# A minibinder against a Lactobacillus DUF695 protein

A tryptophan stands at one end of the binding site on this DUF695 domain-containing protein from Lactobacillus. Beside it runs a helical surface of leucines and methionines, bordered by charged side chains. The binder is a helical miniprotein of 70 residues.

Target: MIILKIIPPNYFIVIGVGGYNSIADNNSYFDNYYLPKYVEKITLISMLLMSWYSVEIAFHADDKESELYKYSDKEFTAEDVDILIKLISGSMHHKGYIHFLFKDDEGEEFLMYIYGDSTIGFCNMTEKTKKYVEAQVNKQGLSLWLDESE

Starting binder: MSALNIEFAENLGEIIKDLPDEQKKGLLRLVLMEAYKSGGFFEVDVDEIRKMSLEEAEEEFEKIIEELKQ

Co-folded model of the target and the binder:
Amino acid sequence: MIILKIIPPNYFIVIGVGGYNSIADNNSYFDNYYLPKYVEKITLISMLLMSWYSVEIAFHADDKESELYKYSDKEFTAEDVDILIKLISGSMHHKGYIHFLFKDDEGEEFLMYIYGDSTIGFCNMTEKTKKYVEAQVNKQGLSLWLDESE
Amino acid sequence: MSALNIEFAENLGEIIKDLPDEQKKGLLRLVLMEAYKSGGFFEVDVDEIRKMSLEEAEEEFEKIIEELKQ
Repeated sequence: MIILKIIPPNYFIVIGVGGYNSIADNNSYFDNYYLPKYVEKITLISMLLMSWYSVEIAFHADDKESELYKYSDKEFTAEDVDILIKLISGSMHHKGYIHFLFKDDEGEEFLMYIYGDSTIGFCNMTEKTKKYVEAQVNKQGLSLWLDESE
Repeated sequence: MSALNIEFAENLGEIIKDLPDEQKKGLLRLVLMEAYKSGGFFEVDVDEIRKMSLEEAEEEFEKIIEELKQ
């Protein structure tokens, strides 16, 4: 099992521009109208990254009654894509959290994580990787926001 | 459950249209693998998906899209 610890991300995916989620702040409209489409967009971005980078993936759910609990503390690869789509959706619906440890062909590692209420963060991206990821995020009508705290 | 629907396919098109062929091939193979494992689309198995050329993956994907339109 890879280490499942929280690493403070440098970048986040956001729906709005300039680092805040005005639509996400309205929970009833978000849940009813935007979350299903947002899940599809994040799923597609995740599949793209898993298809291009080497990846190790881990998931955790605390609730033993959850159908996803059986996937806790196991490691996955991109070929487990059918399972991973469920885990991505579950993480975006408060049922767990998932880490993707990506590695490029030069050995540079970066982390993507999906926690709690659809918080999608990235740590340790090189400038080259950040430009690539941002381009793909923008193609989905989303933005990559830099958290400059610390 | 399969992620594939018409809207997902449209979003996929926006992603791949400017991708180099190797990236496009990798993504399409992964989409096909999800479809196979999740819904039993096709007689094609995982080993065949791993070996698909870009053209083969595009052809199989178009078959899925035609089925979804029905």

All structures and binding effects here are computed, not measured, and may be mistaken. Each design makes swaps in the working design, the best binder so far, and is compared with it.

## 1. Q23P/I64F

Binder Q23, in helix 2, lies against the target's W52 and Y132 and hydrogen-bonds to the tyrosine. I64, in helix 4, has no lasting target contact. With Q23P/I64F, this is likely a much poorer binder, and no reliable pose emerges. Proline cannot supply glutamine's side-chain hydrogen bond and may strain the helix, although the swaps are not tested separately.

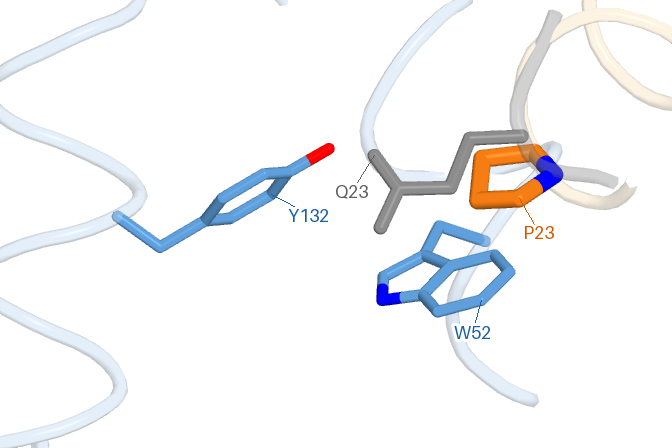
Q23P overlaid on the earlier pose, with the old side chain gray, the new one orange and target residues W52 and Y132 blue. In every panel, a dashed line is a polar contact in that particular model; some don't hold up in repeat predictions, and the text doesn't count them.

## 2. M1S/I15D/Q23Y/R50Y

Binder I15, in helix 1, contacts target L44, L48, K139 and Q140, while R50, in helix 3, forms a salt bridge with target E79. Q23 sits by the target's aromatic pair, and M1 makes no steady contact. The model estimates that these swaps sharply diminish binding. The complex is uncertain, but a carboxylate beside leucines and a lost charge pair are both plausible costs.

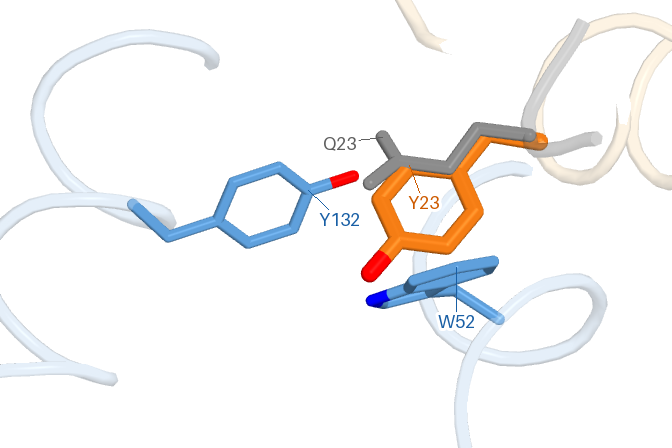
Q23Y overlaid on the earlier pose, near target W52 and Y132.

## 3. Q23P/E34A

Proline again replaces Q23, now alongside a swap at binder E34, which rests on target V81 and I85 from helix 2. Relative to the working design, Q23P/E34A is predicted to make a far poorer binder, with no dependable pose. The proline shared with design 1 is a suspect, and the effect of alanine alone remains unknown.

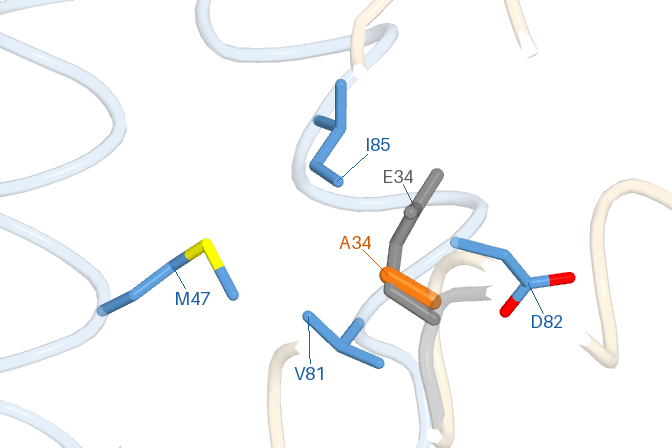
E34A with target M47, V81, D82 and I85.

## 4. N5R/L27Y/V31W/K37H

In binder helix 2, L27 covers target L44, M47 and L48, and V31 touches M47. Binder K37 hydrogen-bonds to the backbone of target E79 and leans on D82, while N5, in the opening loop, hydrogen-bonds to target E40. The computed outcome is a greatly destabilized complex without a settled geometry. Two large aromatics may overfill the space around M47, though the altered polar contacts could also matter.

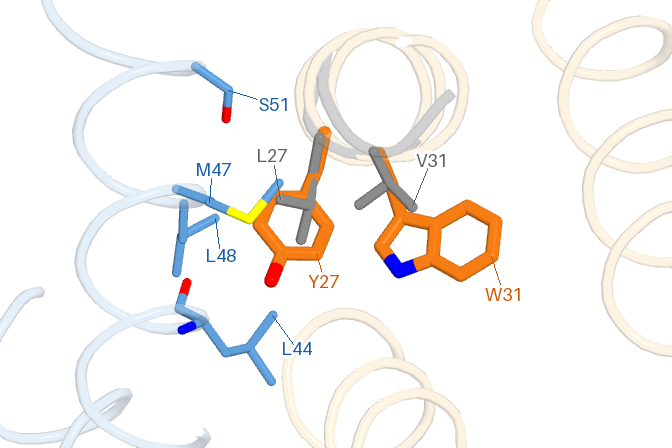
L27Y and V31W overlaid on the earlier pose, facing target L44, M47, L48 and S51.

## 5. G26Y/S38N

Both positions lie in binder helix 2, where G26 grazes target S51 and S38 grazes target D82. The binder carrying G26Y/S38N shows a large predicted loss of affinity and cannot be placed with confidence. Glycine may be what lets the helix approach S51, leaving little room for a tyrosine ring.

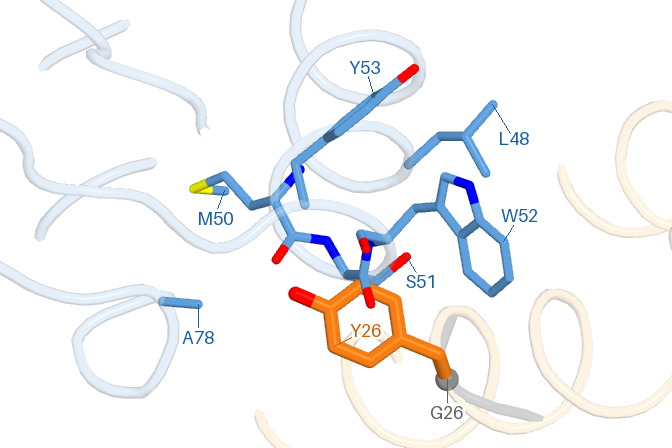
G26Y overlaid on the earlier pose, near target M50, S51, W52 and Y53.

## 6. A3L/F8S

Binder A3, in the opening loop, touches target I85, and F8, in helix 1, rests on target L44. Introduce A3L/F8S and the prediction is a steep decline in binding.

L3 reaches target M47 as well as I85, and S8 hydrogen-bonds to target E40. However, binder N5 loses its own bond to E40, and I15 leaves L44. An exposed hydrogen bond is probably poor compensation for an aromatic ring that shields a leucine from water.

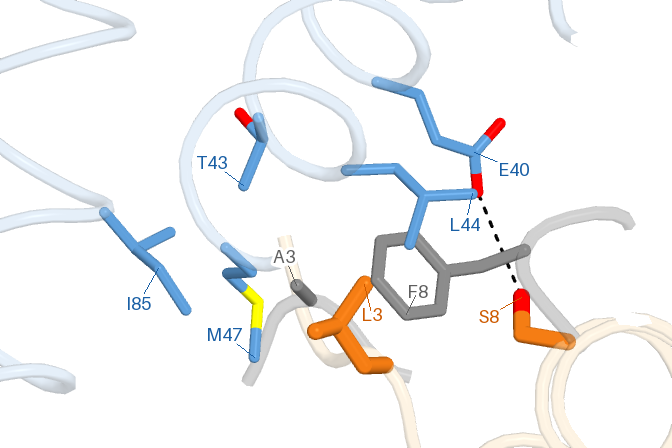
F8S and A3L with target E40, T43, L44, M47 and I85.

## 7. E7D/I15V/Q23P/E34A

Binder E7, in helix 1, pairs with target K37 but lies near the like charge of E40. The other swaps trim I15 over target L44 and L48, replace Q23 by W52 and Y132, and shorten E34 over V81 and I85. The result is likely a much poorer binder.

D7 keeps the salt bridge and escapes the repulsion, V15 retains the leucines but not K139 or Q140, and A34 keeps only V81. P23 touches W52 but loses Y132. Binder N11 and L19 gain contacts, while L30 and M33 withdraw from target V81. Helix 2 may be less well seated, which again casts suspicion on proline.

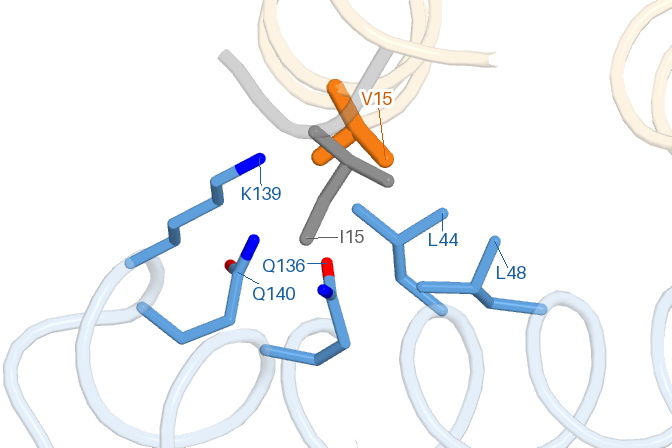
I15V with target L44, L48, Q136, K139 and Q140.

## 8. E22W/M33I

In binder helix 2, E22 only brushes target W52, while M33 lies against target E79 and V81. The model estimates that E22W/M33I greatly weakens binding, and it finds no trustworthy pose. A second tryptophan near W52 does not guarantee ring stacking, and branched isoleucine may lack methionine's flexible reach. Either could contribute.

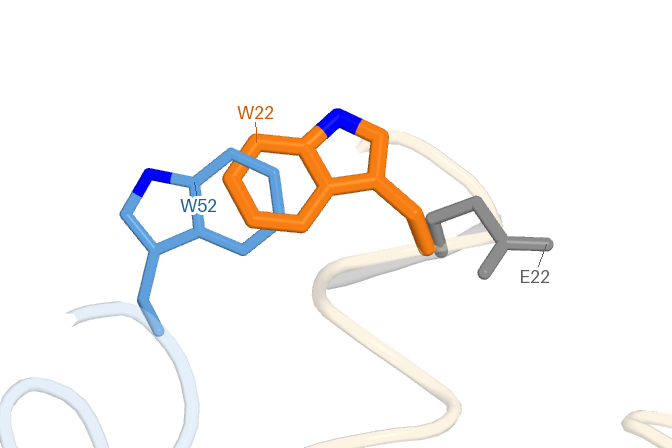
E22W overlaid on the earlier pose, beside target W52.

## 9. N5Y/D18Q

Binder N5 hydrogen-bonds to target E40, and D18, in helix 1, sits just within reach of target K139. Relative to the working design, N5Y/D18Q is expected to bind far less well. No clear pose is available, but the swaps remove a compact hydrogen-bond donor near an acid and a negative charge near a lysine, perhaps loosening both ends of helix 1.

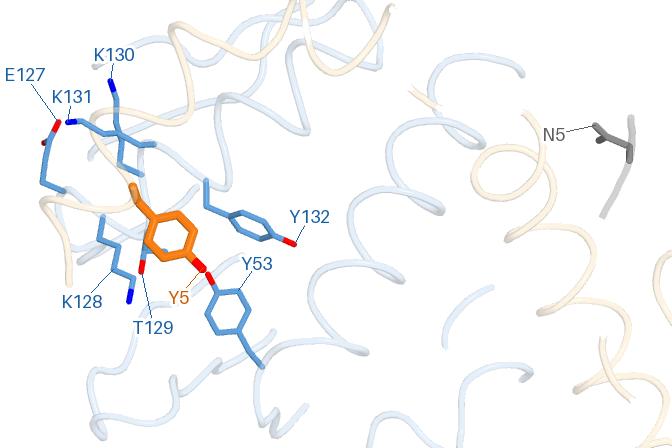
N5Y overlaid on the earlier pose, with target Y53 and E127 through Y132 drawn.

## 10. N11D/L30Q

Binder N11, in helix 1, makes a backbone hydrogen bond with target Q140. L30, in helix 2, nestles among target M47, M50, S51 and V81. The predicted outcome is a strongly destabilized complex with no well-defined pose. Burying glutamine's amide in this largely nonpolar pocket probably carries a dehydration cost, and the new charge at 11 may add to the loss.

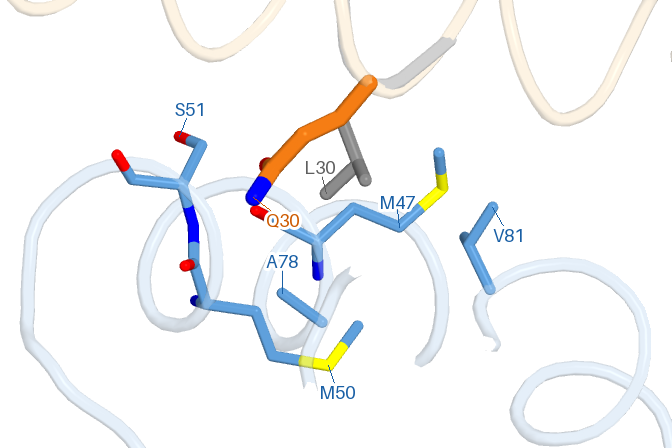
L30Q overlaid on the earlier pose, among target M47, M50, S51 and V81.

## 11. L27Q/R50G

Binder L27 covers the target's L44, M47 and L48, and R50 pairs with target E79. The binder carrying L27Q/R50G shows a large drop in computed affinity, and its placement is unreliable. Hydrophobic packing and a salt bridge are given up together, and glycine may also weaken helix 3, so the blame cannot be divided.

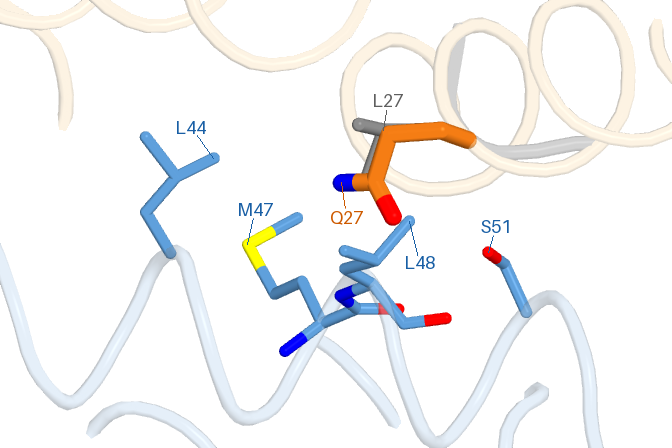
L27Q overlaid on the earlier pose, facing target L44, M47, L48 and S51.

## 12. I15S/L19F/E22G/R50M

Binder I15 lies on the target's L44 and L48, and L19, in the loop after helix 1, skims target L48, Y132 and Q136. E22 brushes target W52, and R50 pairs with E79. Introduce these swaps and predicted binding falls steeply, leaving no credible pose. As in design 2, position 15 turns polar and position 50 loses its charge, so either or both may be responsible.

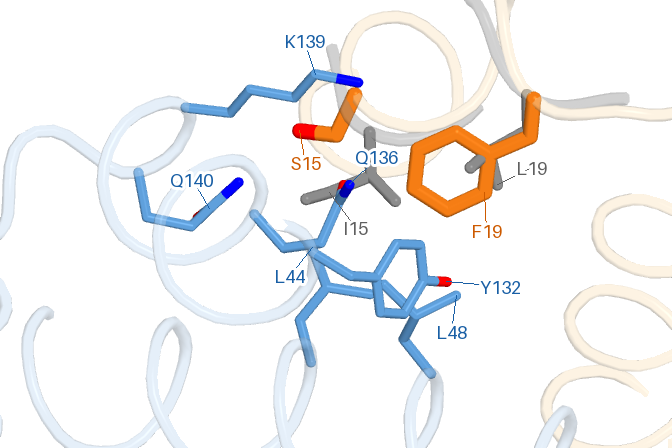
I15S and L19F overlaid on the earlier pose, near target L44, L48, Y132 and K139.

## 13. M1H/L12V

Binder M1, at the amino terminus, has no steady partner, and L12, in helix 1, rests on target L44. M1H/L12V is likely a better binder and becomes the working design.

H1 also stays clear of the target, and V12 only grazes L44. Binder F8 now extends to target T43 and M47, and N11 meets L44, while I15 gives up L44, Q140 and its backbone bond to K139. The smaller valine may let helix 1 resettle in favor of the phenylalanine, though the histidine's share is unknown.

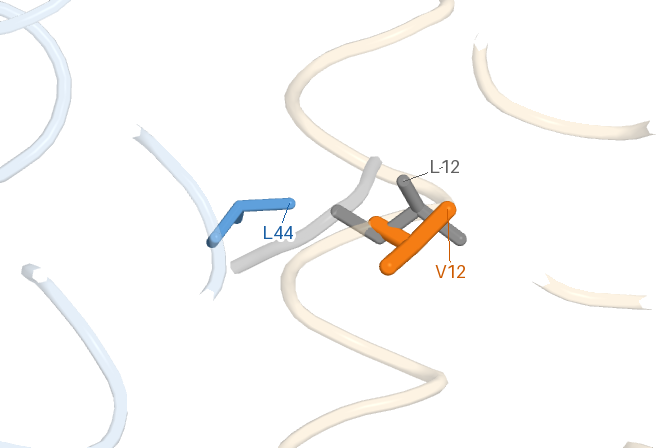
L12V beside target L44.

## 14. F8H/I15W/L19E/E34W

Binder F8 now spans target T43, L44 and M47, and I15 touches K139. L19 lies loosely by target L48, Q136 and K139, and E34 rests on V81 and I85. The model estimates that the swaps severely diminish binding, with no convincing pose. Histidine is more polar than the ring it replaces, glutamate brings charge near a leucine, and either tryptophan could crowd the interface.

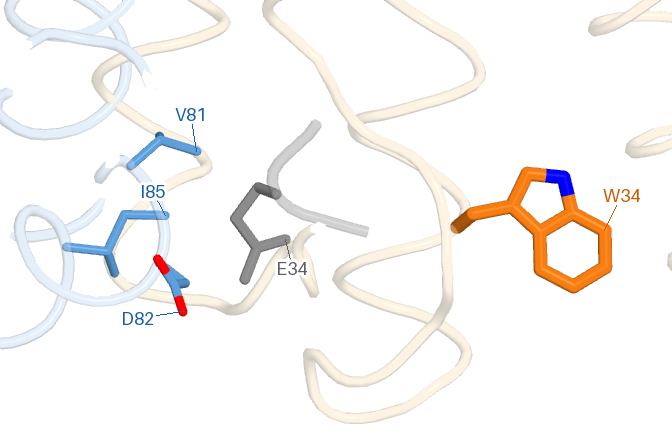
E34W overlaid on the earlier pose, near target V81, D82 and I85.

## 15. E34A/I64F

Binder E34 lies over the nonpolar V81 and I85 of the target, and I64 makes no lasting contact. Relative to the working design, E34A/I64F is predicted to make a better binder, and both swaps are carried forward.

A34 keeps V81, binder L4 now meets I85, and F64 stays off the target. Alanine favors helices and removes a charge from a hydrophobic patch, while F64 could act through the binder's fold. Both swaps earlier accompanied Q23P, which strengthens the case against that proline.

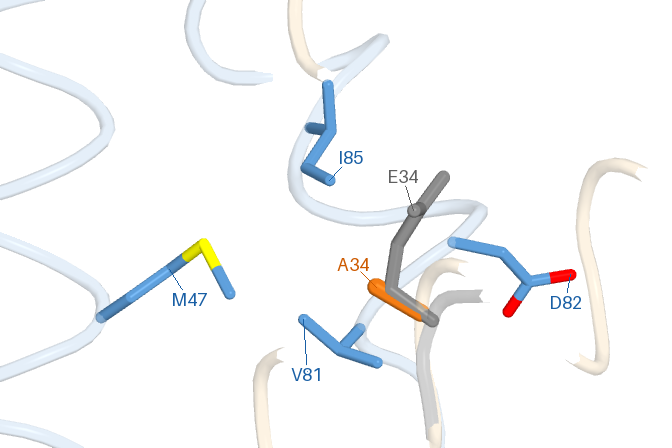
E34A with target M47, V81, D82 and I85.

## 16. A3V/I15V/K37R/G40H

Binder A3 now only skims target E40 and I85, and I15 touches K139. Binder K37 contacts target D82 and the E79 backbone, while G40, in the loop after helix 2, has no steady partner. The predicted outcome is a more stable complex, and this becomes the working design.

V3 fits against target E40, T43 and I85, and V15 rests on L44. R37 preserves the lysine's contacts, and H40 adds none. Binder F8 gains target E40, while M33 leaves E79. Closer packing by the valines is a reasonable explanation, although no swap is isolated.

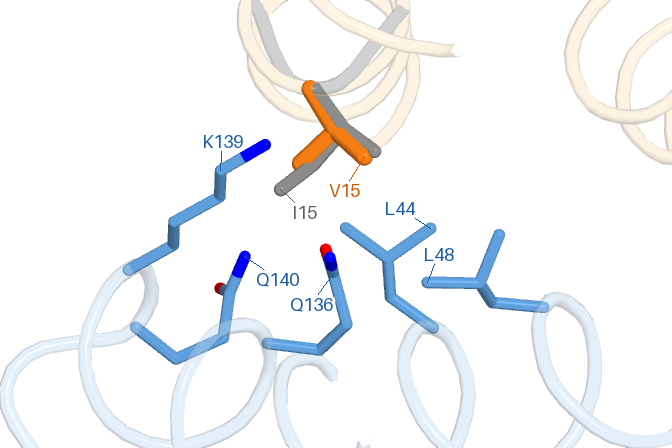
I15V with target L44, L48, Q136, K139 and Q140.

## 17. F8Y/L27A

Binder F8 lies across target E40, T43, L44 and M47, and L27 covers M47 and L48. The binder carrying F8Y/L27A shows a large predicted loss of affinity and no secure pose. Tyrosine's hydroxyl may be hard to accommodate in so enclosed a spot, and alanine would leave a gap over the hydrophobic helix.

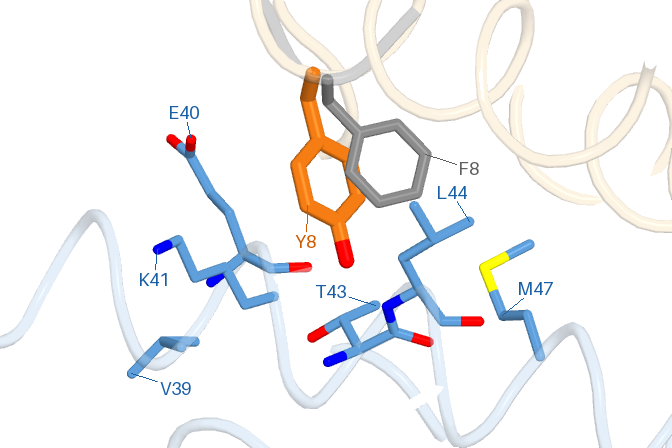
F8Y overlaid on the earlier pose, near target E40, T43, L44 and M47.

## 18. V3F/N11T/L27P/M33L

Binder V3 touches target E40, T43 and I85, and N11 rests on L44 while hydrogen-bonding to Q140. L27 covers target M47 and L48, and M33 meets V81. Introduce these swaps and the expected result is a sharp decline in binding, with the pose unresolved. Proline within helix 2 is the most obvious hazard, since it removes both a backbone hydrogen bond and leucine's packing, but the other swaps may contribute.

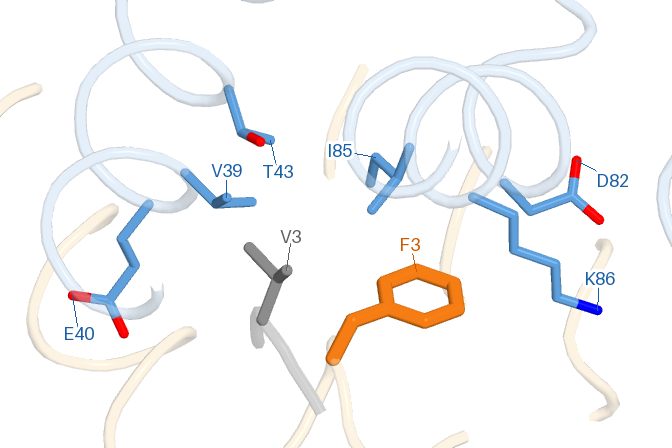
V3F with target E40, T43, D82 and I85.

## 19. L19Y/L30Q

Binder L19 lightly touches target L48, Y132 and Q136, and L30 fills the pocket of target M47, M50, S51 and V81. With L19Y/L30Q, this is likely a much poorer binder.

Y19 lies on L48 and hydrogen-bonds to Q136, and binder V15 and P20 gain contacts with L48 and W52. Q30, however, trades its packing for a hydrogen bond to the M47 backbone. Binder V31 loses M47, and D18 loses a salt bridge with target K139. As in design 10, polar additions seem unable to repay the loss of this leucine.

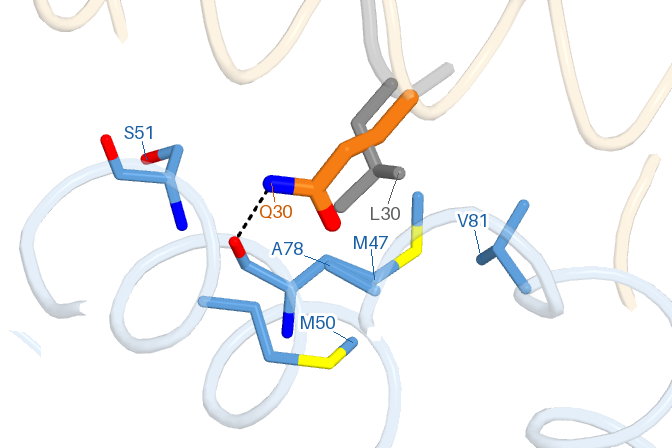
L30Q among target M47, M50, S51 and V81.

## The resulting binder

Design 16 is the best overall, with a confidently modelled interface and far better predicted binding than the start. It carries M1H/A3V/L12V/I15V/E34A/K37R/G40H/I64F.

Final binder: HSVLNIEFAENVGEVIKDLPDEQKKGLLRLVLMAAYRSGHFFEVDVDEIRKMSLEEAEEEFEKFIEELKQ

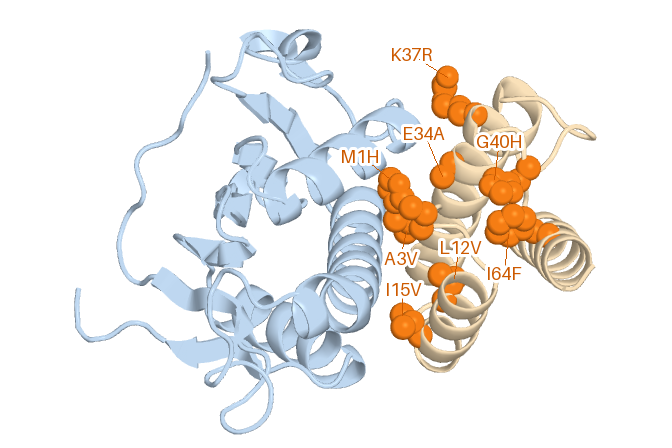
The final complex, with the target pale blue, the binder pale orange and side chains that differ from the start shown as orange spheres.

## What the target wants

The predictions favor close nonpolar coverage of target L44, M47, L48 and V81. Binder F8, L27 and L30 form the core, supported by V31 and M33. Around them, the favored side chains are modest in size: valines at 3, 12 and 15, and alanine at 34.

Polar groups are favored at the rim. Binder Q23 lies against target W52 and hydrogen-bonds to Y132, N5 and N11 bond to target E40 and Q140, and R37 bonds to the E79 backbone. Binder E7, D18 and R50 pair with target K37, K139 and E79, respectively.

The predictions disfavor proline in helix 2, polar replacements at binder positions 8, 15, 27 and 30, loss of the charge at 50, and large aromatics at close-fitting positions such as 26 and 31. Because every design combines swaps, these preferences are inferences from patterns, and none is an established effect of a single residue.